# Editing a minibinder against a peptidyl-prolyl isomerase

Target, a Desulfovibrionaceae peptidyl-prolyl cis-trans isomerase: MSTAQTGSEVTIHYTGTLEDGTVIDTSTDKEPVTFVIGENKVFPIVENALVGMSEGEKKTLAIPPEEGFGEHREDMIVKVPETELPDGVEIGAVLRSTTPDGQTALLSVIDITDGNATLDGNHPLAGKTLNFEVELVSVA

Starting binder: RLSLRERFREYLRAARVEVVLPAGEYRSEADRIRQTDRIAEEETGYAPFSGPEKSLELYPGARLLQ

Backbone model:
């Protein structure tokens, strides 16, 4: 079987870029990724693109925010006093919050002004369209 | 009834906060994103580009909307 279908175990290489061509992540300098189509291991738009591909085939697709990391939400950006953060936090740092019940989240520091830090709880790629090149390496 | 922003703020007040990627430890925005995604993967066991449900669970917007 050399054509990918739902239920196929596939091995792929990928490169994800922003609309300006900036490479966000790529597998070409590391091991390809193996998964079963239909098990929600990648975005559904990527799974749909893989169905019907043959080994060695490449496709490029655009993943809009609603099919990817979601829309950017302004209500996930908040200001807090710097005194609530570890000493020495700078703009551009990534923080982890952990509640007493063990919930964790990642936050970006996007501004520090007048004793207040602005924290962003969005994924860094929220609101962005991704270009995604996929190569089907093998179908099992 | 609290707004999403107010719930996010209250979540942060209840949480311990620590730096996991200092500003000087990446060379570009793309590098910051890649390193942040690797940190998230280590915490959840899910690789980047996992289905939107799993990727969004680490970011407060997805959890606080539930």
């Amino acid at each position: 079987m050399s054509t990918a279908q739902t239920g196929s175990e596939v091995t792929i290489h990928y490169t994800g870029t922003l609309e300006d061509g900036t490479v966000i992540d790529t597998s070409t300098d590391k091991e390809p990724v193996t998964f079963v189509i239909g098990e929600n291991k990648v975005f559904p738009i990527v799974e749909n693109a893989l169905v019907g591909m043959s080994e060695g085939e490449k496709k490029t697709l655009a993943i809009p925010p609603e099919e990817g990391f979601g829309e950017h939400r302004e209500d996930m950006i908040v200001k807090v006093p710097e005194t609530e953060l570890p000493d020495g936090v700078e703009i551009g740092a990534v923080l982890r919050s952990t509640t007493p019940d063990g919930q964790t989240a990642l936050l970006s520091v996007i501004d520090i002004t007048d004793g207040n830090a602005t924290l962003d709880g969005n994924h860094p790629l929220a609101g962005k369209t991704l270009n995604f090149e996929v190569e089907l390496v093998s179908v099992a | 009834r609290l707004s999403l922003r107010e719930r996010f703020r209250e979540y942060l007040r209840a949480a311990r906060v620590e730096v996991v990627l200092p500003a000087g430890e990446y060379r570009s925005e793309a590098d910051r994103i890649r390193q942040t995604d690797r940190i998230a993967e280590e915490e959840t066991g899910y690789a980047p580009f996992s289905g939107p449900e799993k990727s969004l669970e680490l970011y407060p917007g997805a959890r606080l909307l539930q």

The binder's first helix lies along target residues 74–80, and its strand pairs with the target strand running from Val94 to Thr98. Later segments reach target Ile24, Leu106 and His123, and an aromatic pocket around target Tyr14 and Phe69.

All structures and outcomes here are computed predictions, not measurements. Residues are the binder's unless marked as the target's.

## p.Arg9Lys and p.Leu65Ala

Any binding penalty from p.Arg9Lys with p.Leu65Ala?

Prediction: None, and no bonus either. Lys9 keeps the first helix's positive charge and leans on target Val78 instead of Val80. Ala65 still reaches target Arg73, so leucine's bulk seems dispensable. The starting design remains the running best.

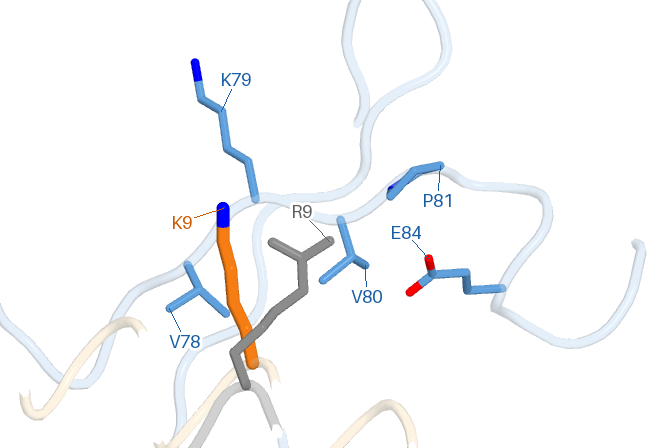
p.Arg9Lys near target Val78 and Val80, with the old side chain gray, the new one orange and target residues blue. Throughout, dashed lines are the polar contacts of just the one model drawn; the text goes by what most predictions agree on, which may be fewer bonds.

## p.Tyr11Phe and p.Gly51Asn

How does the p.Tyr11Phe, p.Gly51Asn variant stack up against the running best on binding?

Prediction: Roughly level, so neither edit is kept. Lacking a hydroxyl, Phe11 loses the hydrogen bond to target Ser97 but stays against target Thr99 and Ala105. Asn51 adds a backbone hydrogen bond to target Lys41, possibly compensating.

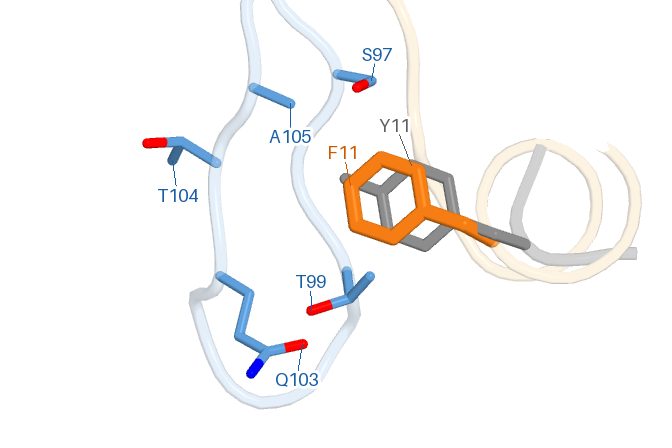
p.Tyr11Phe beside target Ser97, Thr99 and Ala105.

## p.Phe49Lys and p.Tyr59Trp

Do p.Phe49Lys and p.Tyr59Trp render the binder less effective at binding the target?

Prediction: Yes, less effective. Phe49 nestles among target Tyr14, Phe43, Phe69 and Phe132, an oily setting unsuited to charge, and Lys49 merely grazes target Phe69. Of Tyr59's contacts along target residues 121–124, Trp59 keeps only Asn122. Either loss could be responsible.

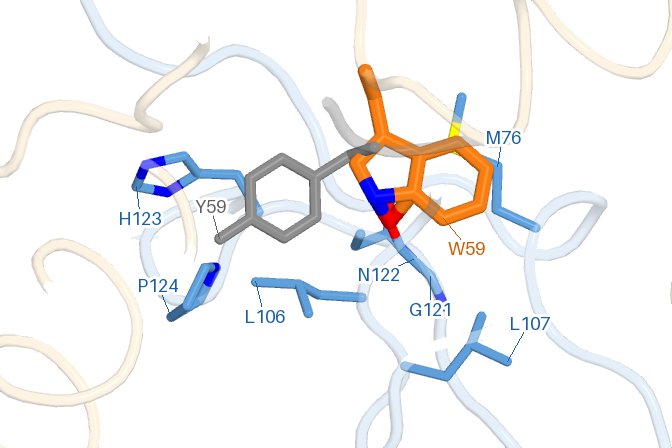
p.Tyr59Trp beside target Gly121, Asn122, His123 and Pro124.

## p.Val17Phe and p.Pro22Lys

Does the binder bind the target better with p.Val17Phe and p.Pro22Lys?

Prediction: Yes, better, and this becomes the running best. On the strand, Val17 touches target Pro86, Leu95 and Ser97; the longer Phe17 reaches target Leu85, Leu107 and Leu119. Loop position 22 hardly meets the target either way, so burying the ring among leucines is the likelier cause.

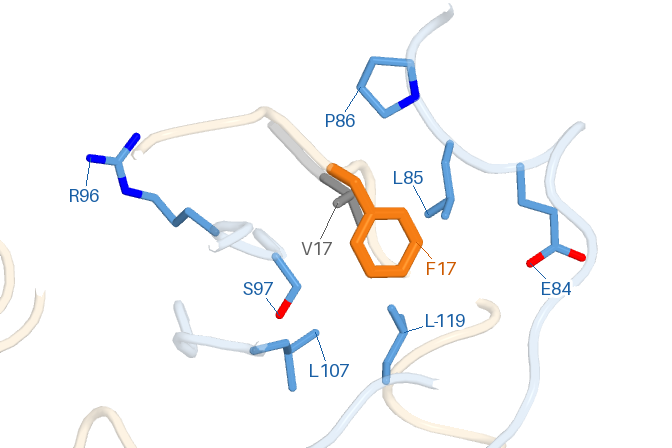
p.Val17Phe among target Leu85, Ser97, Leu107 and Leu119.

## p.Phe17Pro and p.Leu64Val

Which direction does the affinity for the target move with p.Phe17Pro and p.Leu64Val?

Prediction: Downward. Pro17 touches target Leu85 and Pro86 but falls short of target Leu107 and Leu119, and proline generally suits strands poorly. The shorter Val64 also gives up Leu64's contact with target Met76. Both edits remove hydrophobic contact, probably explaining the decline.

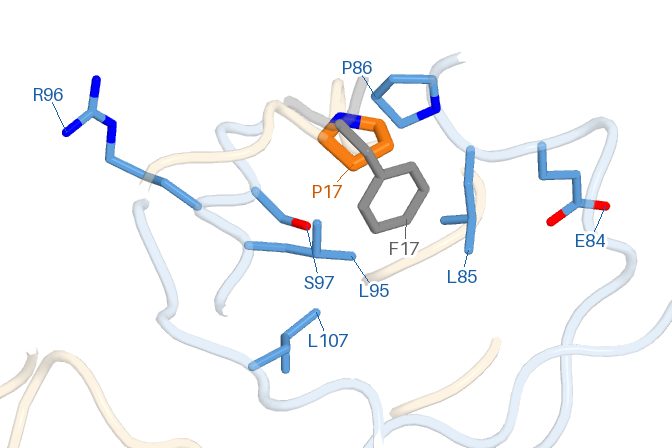
p.Phe17Pro near target Leu85, Pro86 and Leu107.

## p.Arg5Lys and p.Ala30Val

Is there a binding penalty from p.Arg5Lys with p.Ala30Val?

Prediction: No, nor a bonus, and the running best stands. Lys5, also long and positive, preserves the contact with target Asp75 and the hydrogen bond to target Ile77's backbone. In the second helix, Val30 rests on target Ile24 as alanine does, while Ile33 loses that contact.

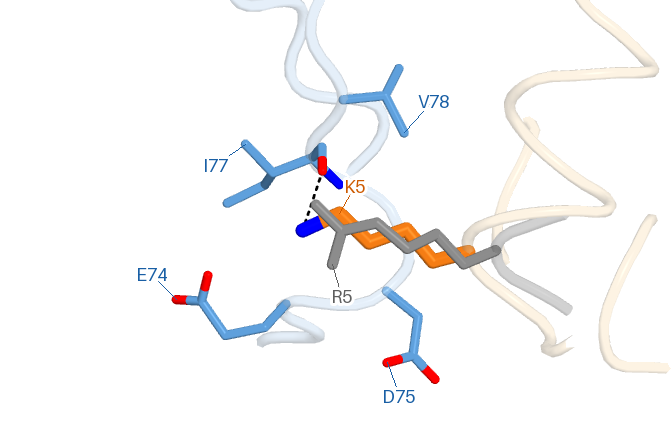
p.Arg5Lys beside target Asp75, Ile77 and Val78.

## p.Ile39Tyr and p.Ser50Asp

Where does the p.Ile39Tyr, p.Ser50Asp variant stand against the running best on binding?

Prediction: About even, so it is set aside. Both positions start with only glancing contacts. Tyr39 hydrogen-bonds to target Arg96 and meets target Leu106, while Asp50 reaches target Tyr14 and Val33. Placing a charge on that largely nonpolar patch, and losing hydrogen bonds from Arg34 and Asp37, may cancel the gains.

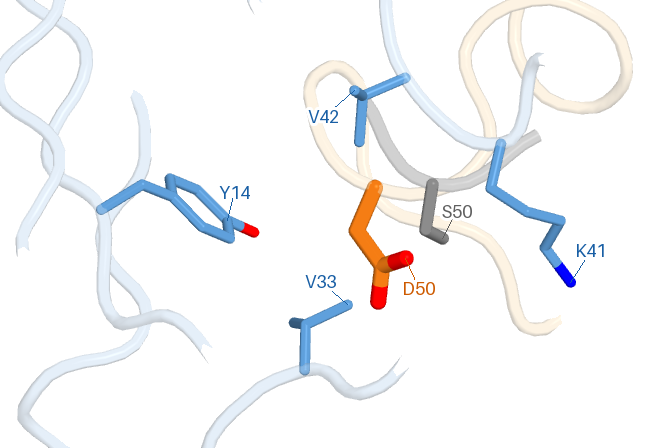
p.Ser50Asp near target Tyr14, Val33 and Val42.

## p.Gly61Phe and p.Leu65Ser

Do p.Gly61Phe and p.Leu65Ser make the binder less effective at binding?

Prediction: No; equally effective, and neither is adopted. In the final helix, Phe61 trades glycine's backbone hydrogen bond to target Gly121 for contact with target Met76, plausibly an even exchange. Small, polar Ser65 has no lasting target contact, again suggesting that leucine contributes little there.

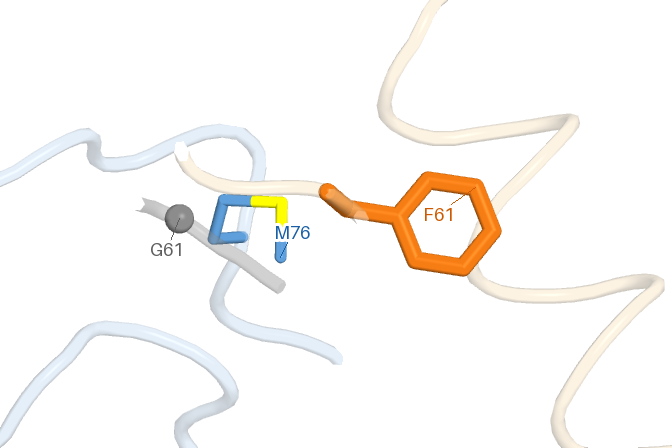
p.Gly61Phe beside target Met76, with the old binder laid onto the new pose.

## p.Tyr11Gln and p.Glu18Trp

Is binding better with p.Tyr11Gln and p.Glu18Trp?

Prediction: No, far worse. Glu18's salt bridge and backbone pairing with target Arg96 disappear. The pose shifts, and Trp18 takes over Phe17's contacts with target Leu85, Ser97 and Leu107, suggesting that a second large aromatic pulls the strand out of register. Gln11 also loses tyrosine's hydrogen bond to target Ser97 and most of its packing.

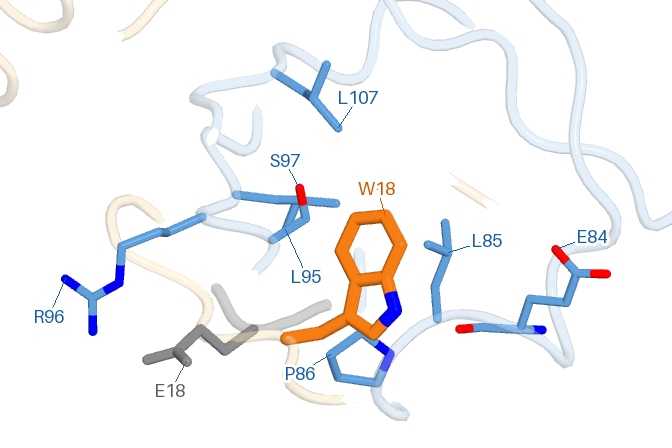
p.Glu18Trp among target Leu85, Leu95, Arg96 and Leu107.

## p.Ala30Trp and p.Arg34Ala

Which way does affinity move with p.Ala30Trp and p.Arg34Ala?

Prediction: Down. Trp30 finds target Leu18, Thr22 and Leu125, but Ala34 is too short to replace arginine's contact with target Asp25 or its hydrogen bond to target Ile24's backbone. Positions 30, 33 and 34 all let go of target Ile24, which may outweigh the new packing.

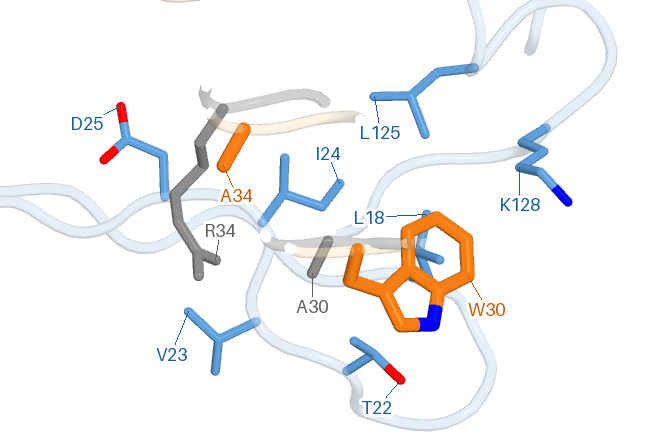
p.Ala30Trp and p.Arg34Ala near target Leu18, Thr22, Ile24 and Asp25.

## p.Ser50Phe and p.Gly51Asn

Any binding penalty from p.Ser50Phe with p.Gly51Asn?

Prediction: None; it's a bonus, and both edits join the running best. Where serine only skims the surface, Phe50 settles among target Ile12, Tyr14, Val33, Phe35 and Val42, a natural home for a nonpolar ring. Asn51 retains a backbone bond to target Lys41 that glycine already makes in this background, so Phe50 probably drives the gain.

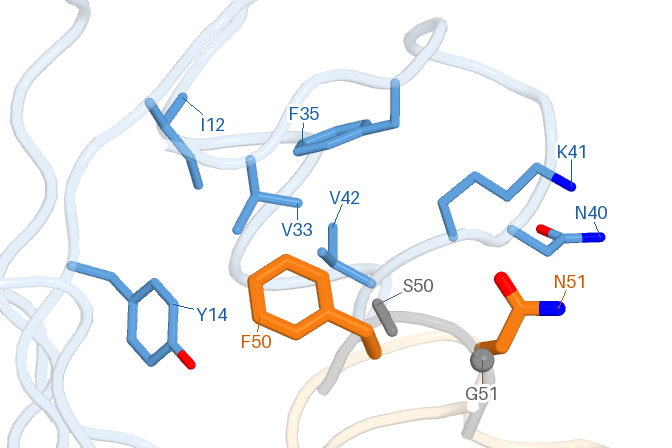
p.Ser50Phe and p.Gly51Asn beside target Tyr14, Val33, Phe35 and Lys41.

## p.Thr36Ile and p.Leu65Glu

How does the p.Thr36Ile, p.Leu65Glu variant compare with the running best on binding?

Prediction: Behind it. Ile36 keeps threonine's contact with target Pro124 and adds target Val94, while Glu65 turns simple contact with target Arg73 into a salt bridge. These apparent gains do not explain the result, although elsewhere Leu4, Phe17 and Phe49 lose some contacts.

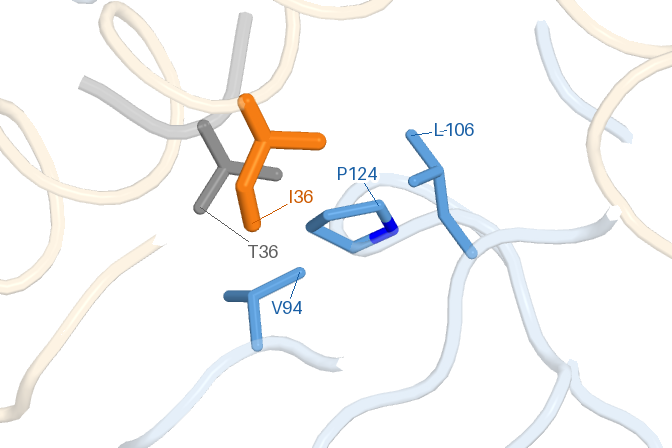
p.Thr36Ile near target Val94 and Pro124.

## p.Phe49Leu and p.Leu58Ile

Do p.Phe49Leu and p.Leu58Ile leave the binder less effective at binding?

Prediction: Yes, less effective. Leu49 still touches target Asp25 and Phe69 but misses target Gly16, Leu130 and Phe132, suggesting that this pocket needs size as well as hydrophobicity. In the third helix, Ile58 retains the backbone bond to target Leu106 but loses leucine's packing there and on target Thr104.

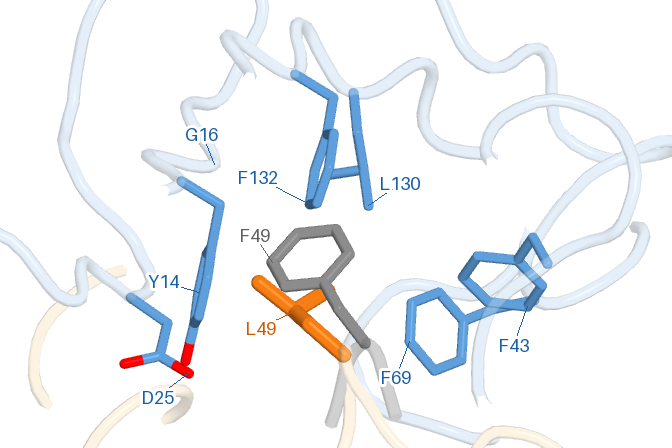
p.Phe49Leu near target Phe69, Leu130 and Phe132.

## p.Arg5Ile and p.Leu58Ile

Does the binder hold the target better with p.Arg5Ile and p.Leu58Ile?

Prediction: No, about the same, so both are dropped. Ile5 cannot hydrogen-bond to target Ile77 as arginine does, yet still covers target Asp75 and Val78. Ile58 here lies against target Ala105 and Leu106. Its being tolerated points toward p.Phe49Leu as the previous variant's main problem.

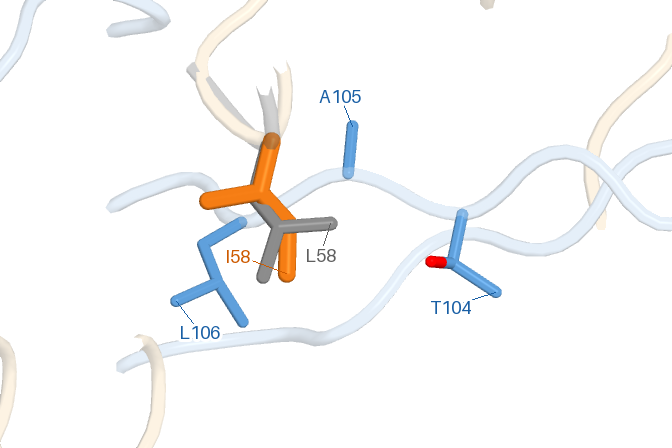
p.Leu58Ile beside target Thr104, Ala105 and Leu106.

## p.Ala40Ile and p.Leu58Val

Where does affinity go with p.Ala40Ile and p.Leu58Val?

Prediction: Downward. Ile40 presses on target Leu106, which alanine only brushes. Val58 keeps its contact and backbone bond with that same leucine but no longer reaches target Thr104, and Gly61 loses its bond to target Gly121. Either crowding at 40 or shortening at 58 could contribute.

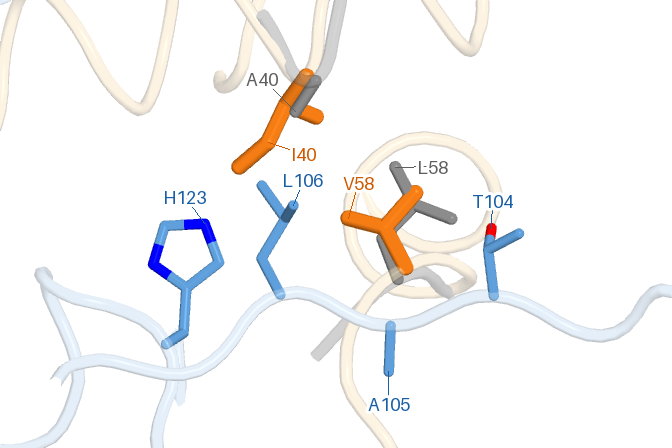
p.Leu58Val and p.Ala40Ile around target Thr104 and Leu106.

## p.Ala15Ile and p.Leu56Val

Do p.Ala15Ile and p.Leu56Val carry a binding penalty?

Prediction: Yes, a penalty. Just before the strand, Ile15 makes firmer contact than alanine with target Ser97 and Thr99, but Tyr11 loses its bond to that serine. Val56 keeps leucine's partners, target Phe69 and His123, though valine is less comfortable in helices. The contacts give no clear cause.

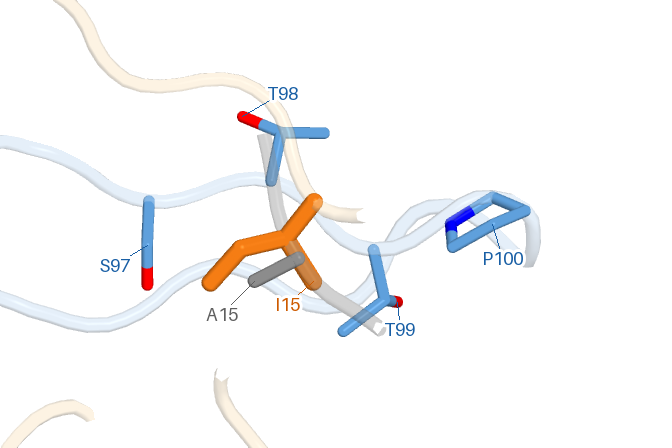
p.Ala15Ile beside target Ser97, Thr98 and Thr99.

## p.Phe8Trp and p.Tyr26Leu

How does the p.Phe8Trp, p.Tyr26Leu variant stack up against the running best on binding?

Prediction: Far behind it. Trp8 keeps phenylalanine's contacts with target Met76, Val78, Leu107 and Gly121, even adding a hydrogen bond to that methionine's backbone. Leu26 loses tyrosine's hydrogen bond and close fit to target Gly92. That lost anchor may matter, as may tryptophan's bulk, since Leu4, Tyr11 and Phe17 also lose contacts.

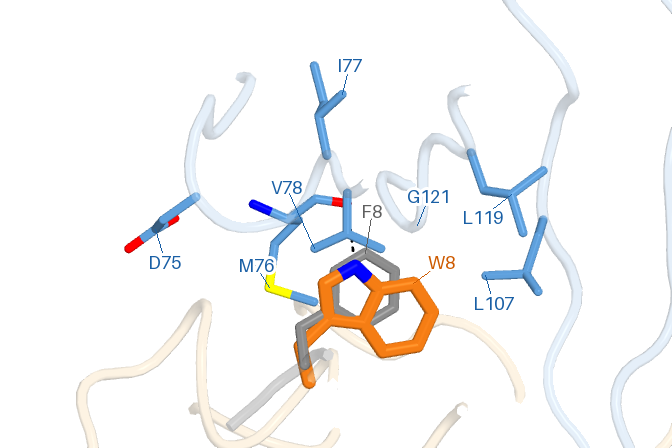
p.Phe8Trp among target Met76, Val78, Leu107 and Gly121.

## p.Glu43Asp and p.Asn51Ser

Do p.Glu43Asp and p.Asn51Ser render the binder less effective at binding?

Prediction: Yes, less effective. The shorter Asp43 keeps the salt bridge to target Arg96 but no longer lies along its side chain. Ser51 loses the backbone bond to target Lys41, and nearby Pro48 and Phe49 shed contacts. Both sites appear to loosen.

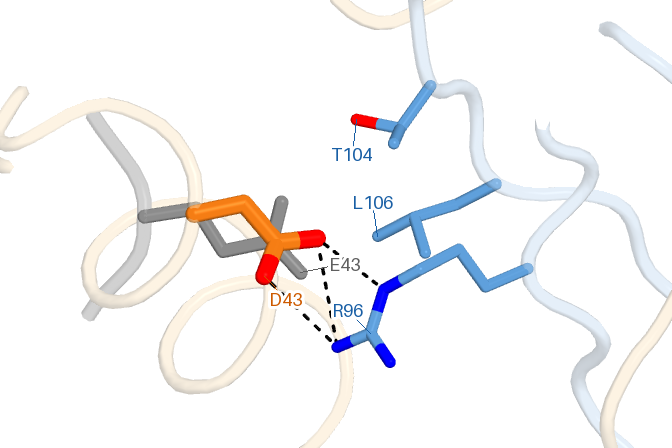
p.Glu43Asp near target Arg96 and Leu106.

## p.Asp37Val and p.Leu58Tyr

Does the binder bind the target better with p.Asp37Val and p.Leu58Tyr?

Prediction: Yes, better, giving a new running best. Tyr58 retains leucine's contacts and backbone bond to target Leu106, adding contact with target Ala105 and a hydrogen bond to target Thr104. A ring with a polar tip seems to suit this mixed surface. Val37, like aspartate, only skirts target Ile24 and His123, though removing its charge could also help.

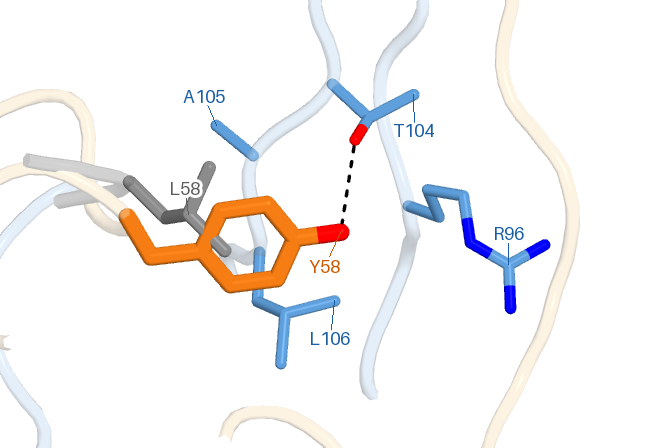
p.Leu58Tyr beside target Thr104, Ala105 and Leu106.

## The resulting design

The best design overall carries p.Val17Phe, p.Pro22Lys, p.Asp37Val, p.Ser50Phe, p.Gly51Asn and p.Leu58Tyr. It is predicted to bind far better than the start, with a confidently modelled interface.

Final binder: RLSLRERFREYLRAARFEVVLKAGEYRSEADRIRQTVRIAEEETGYAPFFNPEKSLEYYPGARLLQ

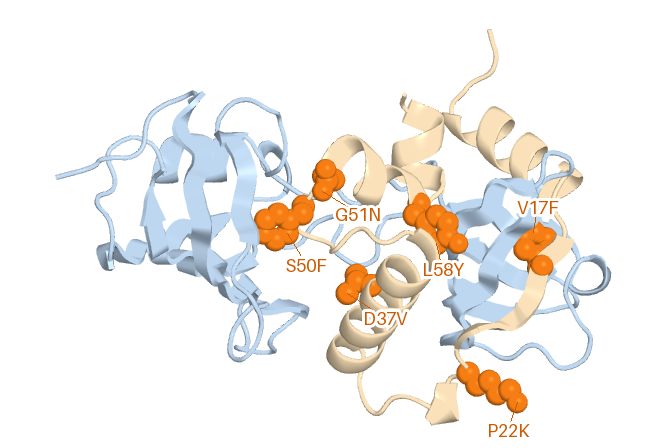
The final complex, with the target pale blue, the binder pale orange and side chains that differ from the start as orange spheres.

## What this target wants

The predictions favor aromatic rings in the target's hydrophobic hollows: Phe17 by target Leu85 and Leu107, Phe49 by target Phe69 and Phe132, and Phe50 by target Tyr14 and Phe35. They also favor Tyr58 along target residues 104–106, and keeping Phe8 and Tyr26. Strand pairing with target residues 94–98 stays, with glutamates at 18 and 43 facing target Arg96. Positions 5 and 9 look more forgiving, and 65 accepts small side chains.

The predictions disfavor variants with proline at 17, tryptophan at 8, 18 or 59, leucine or lysine at 49, or alanine at 34. Because edits come in pairs, these individual preferences remain inferences, and an added contact or salt bridge does not by itself ensure better predicted binding.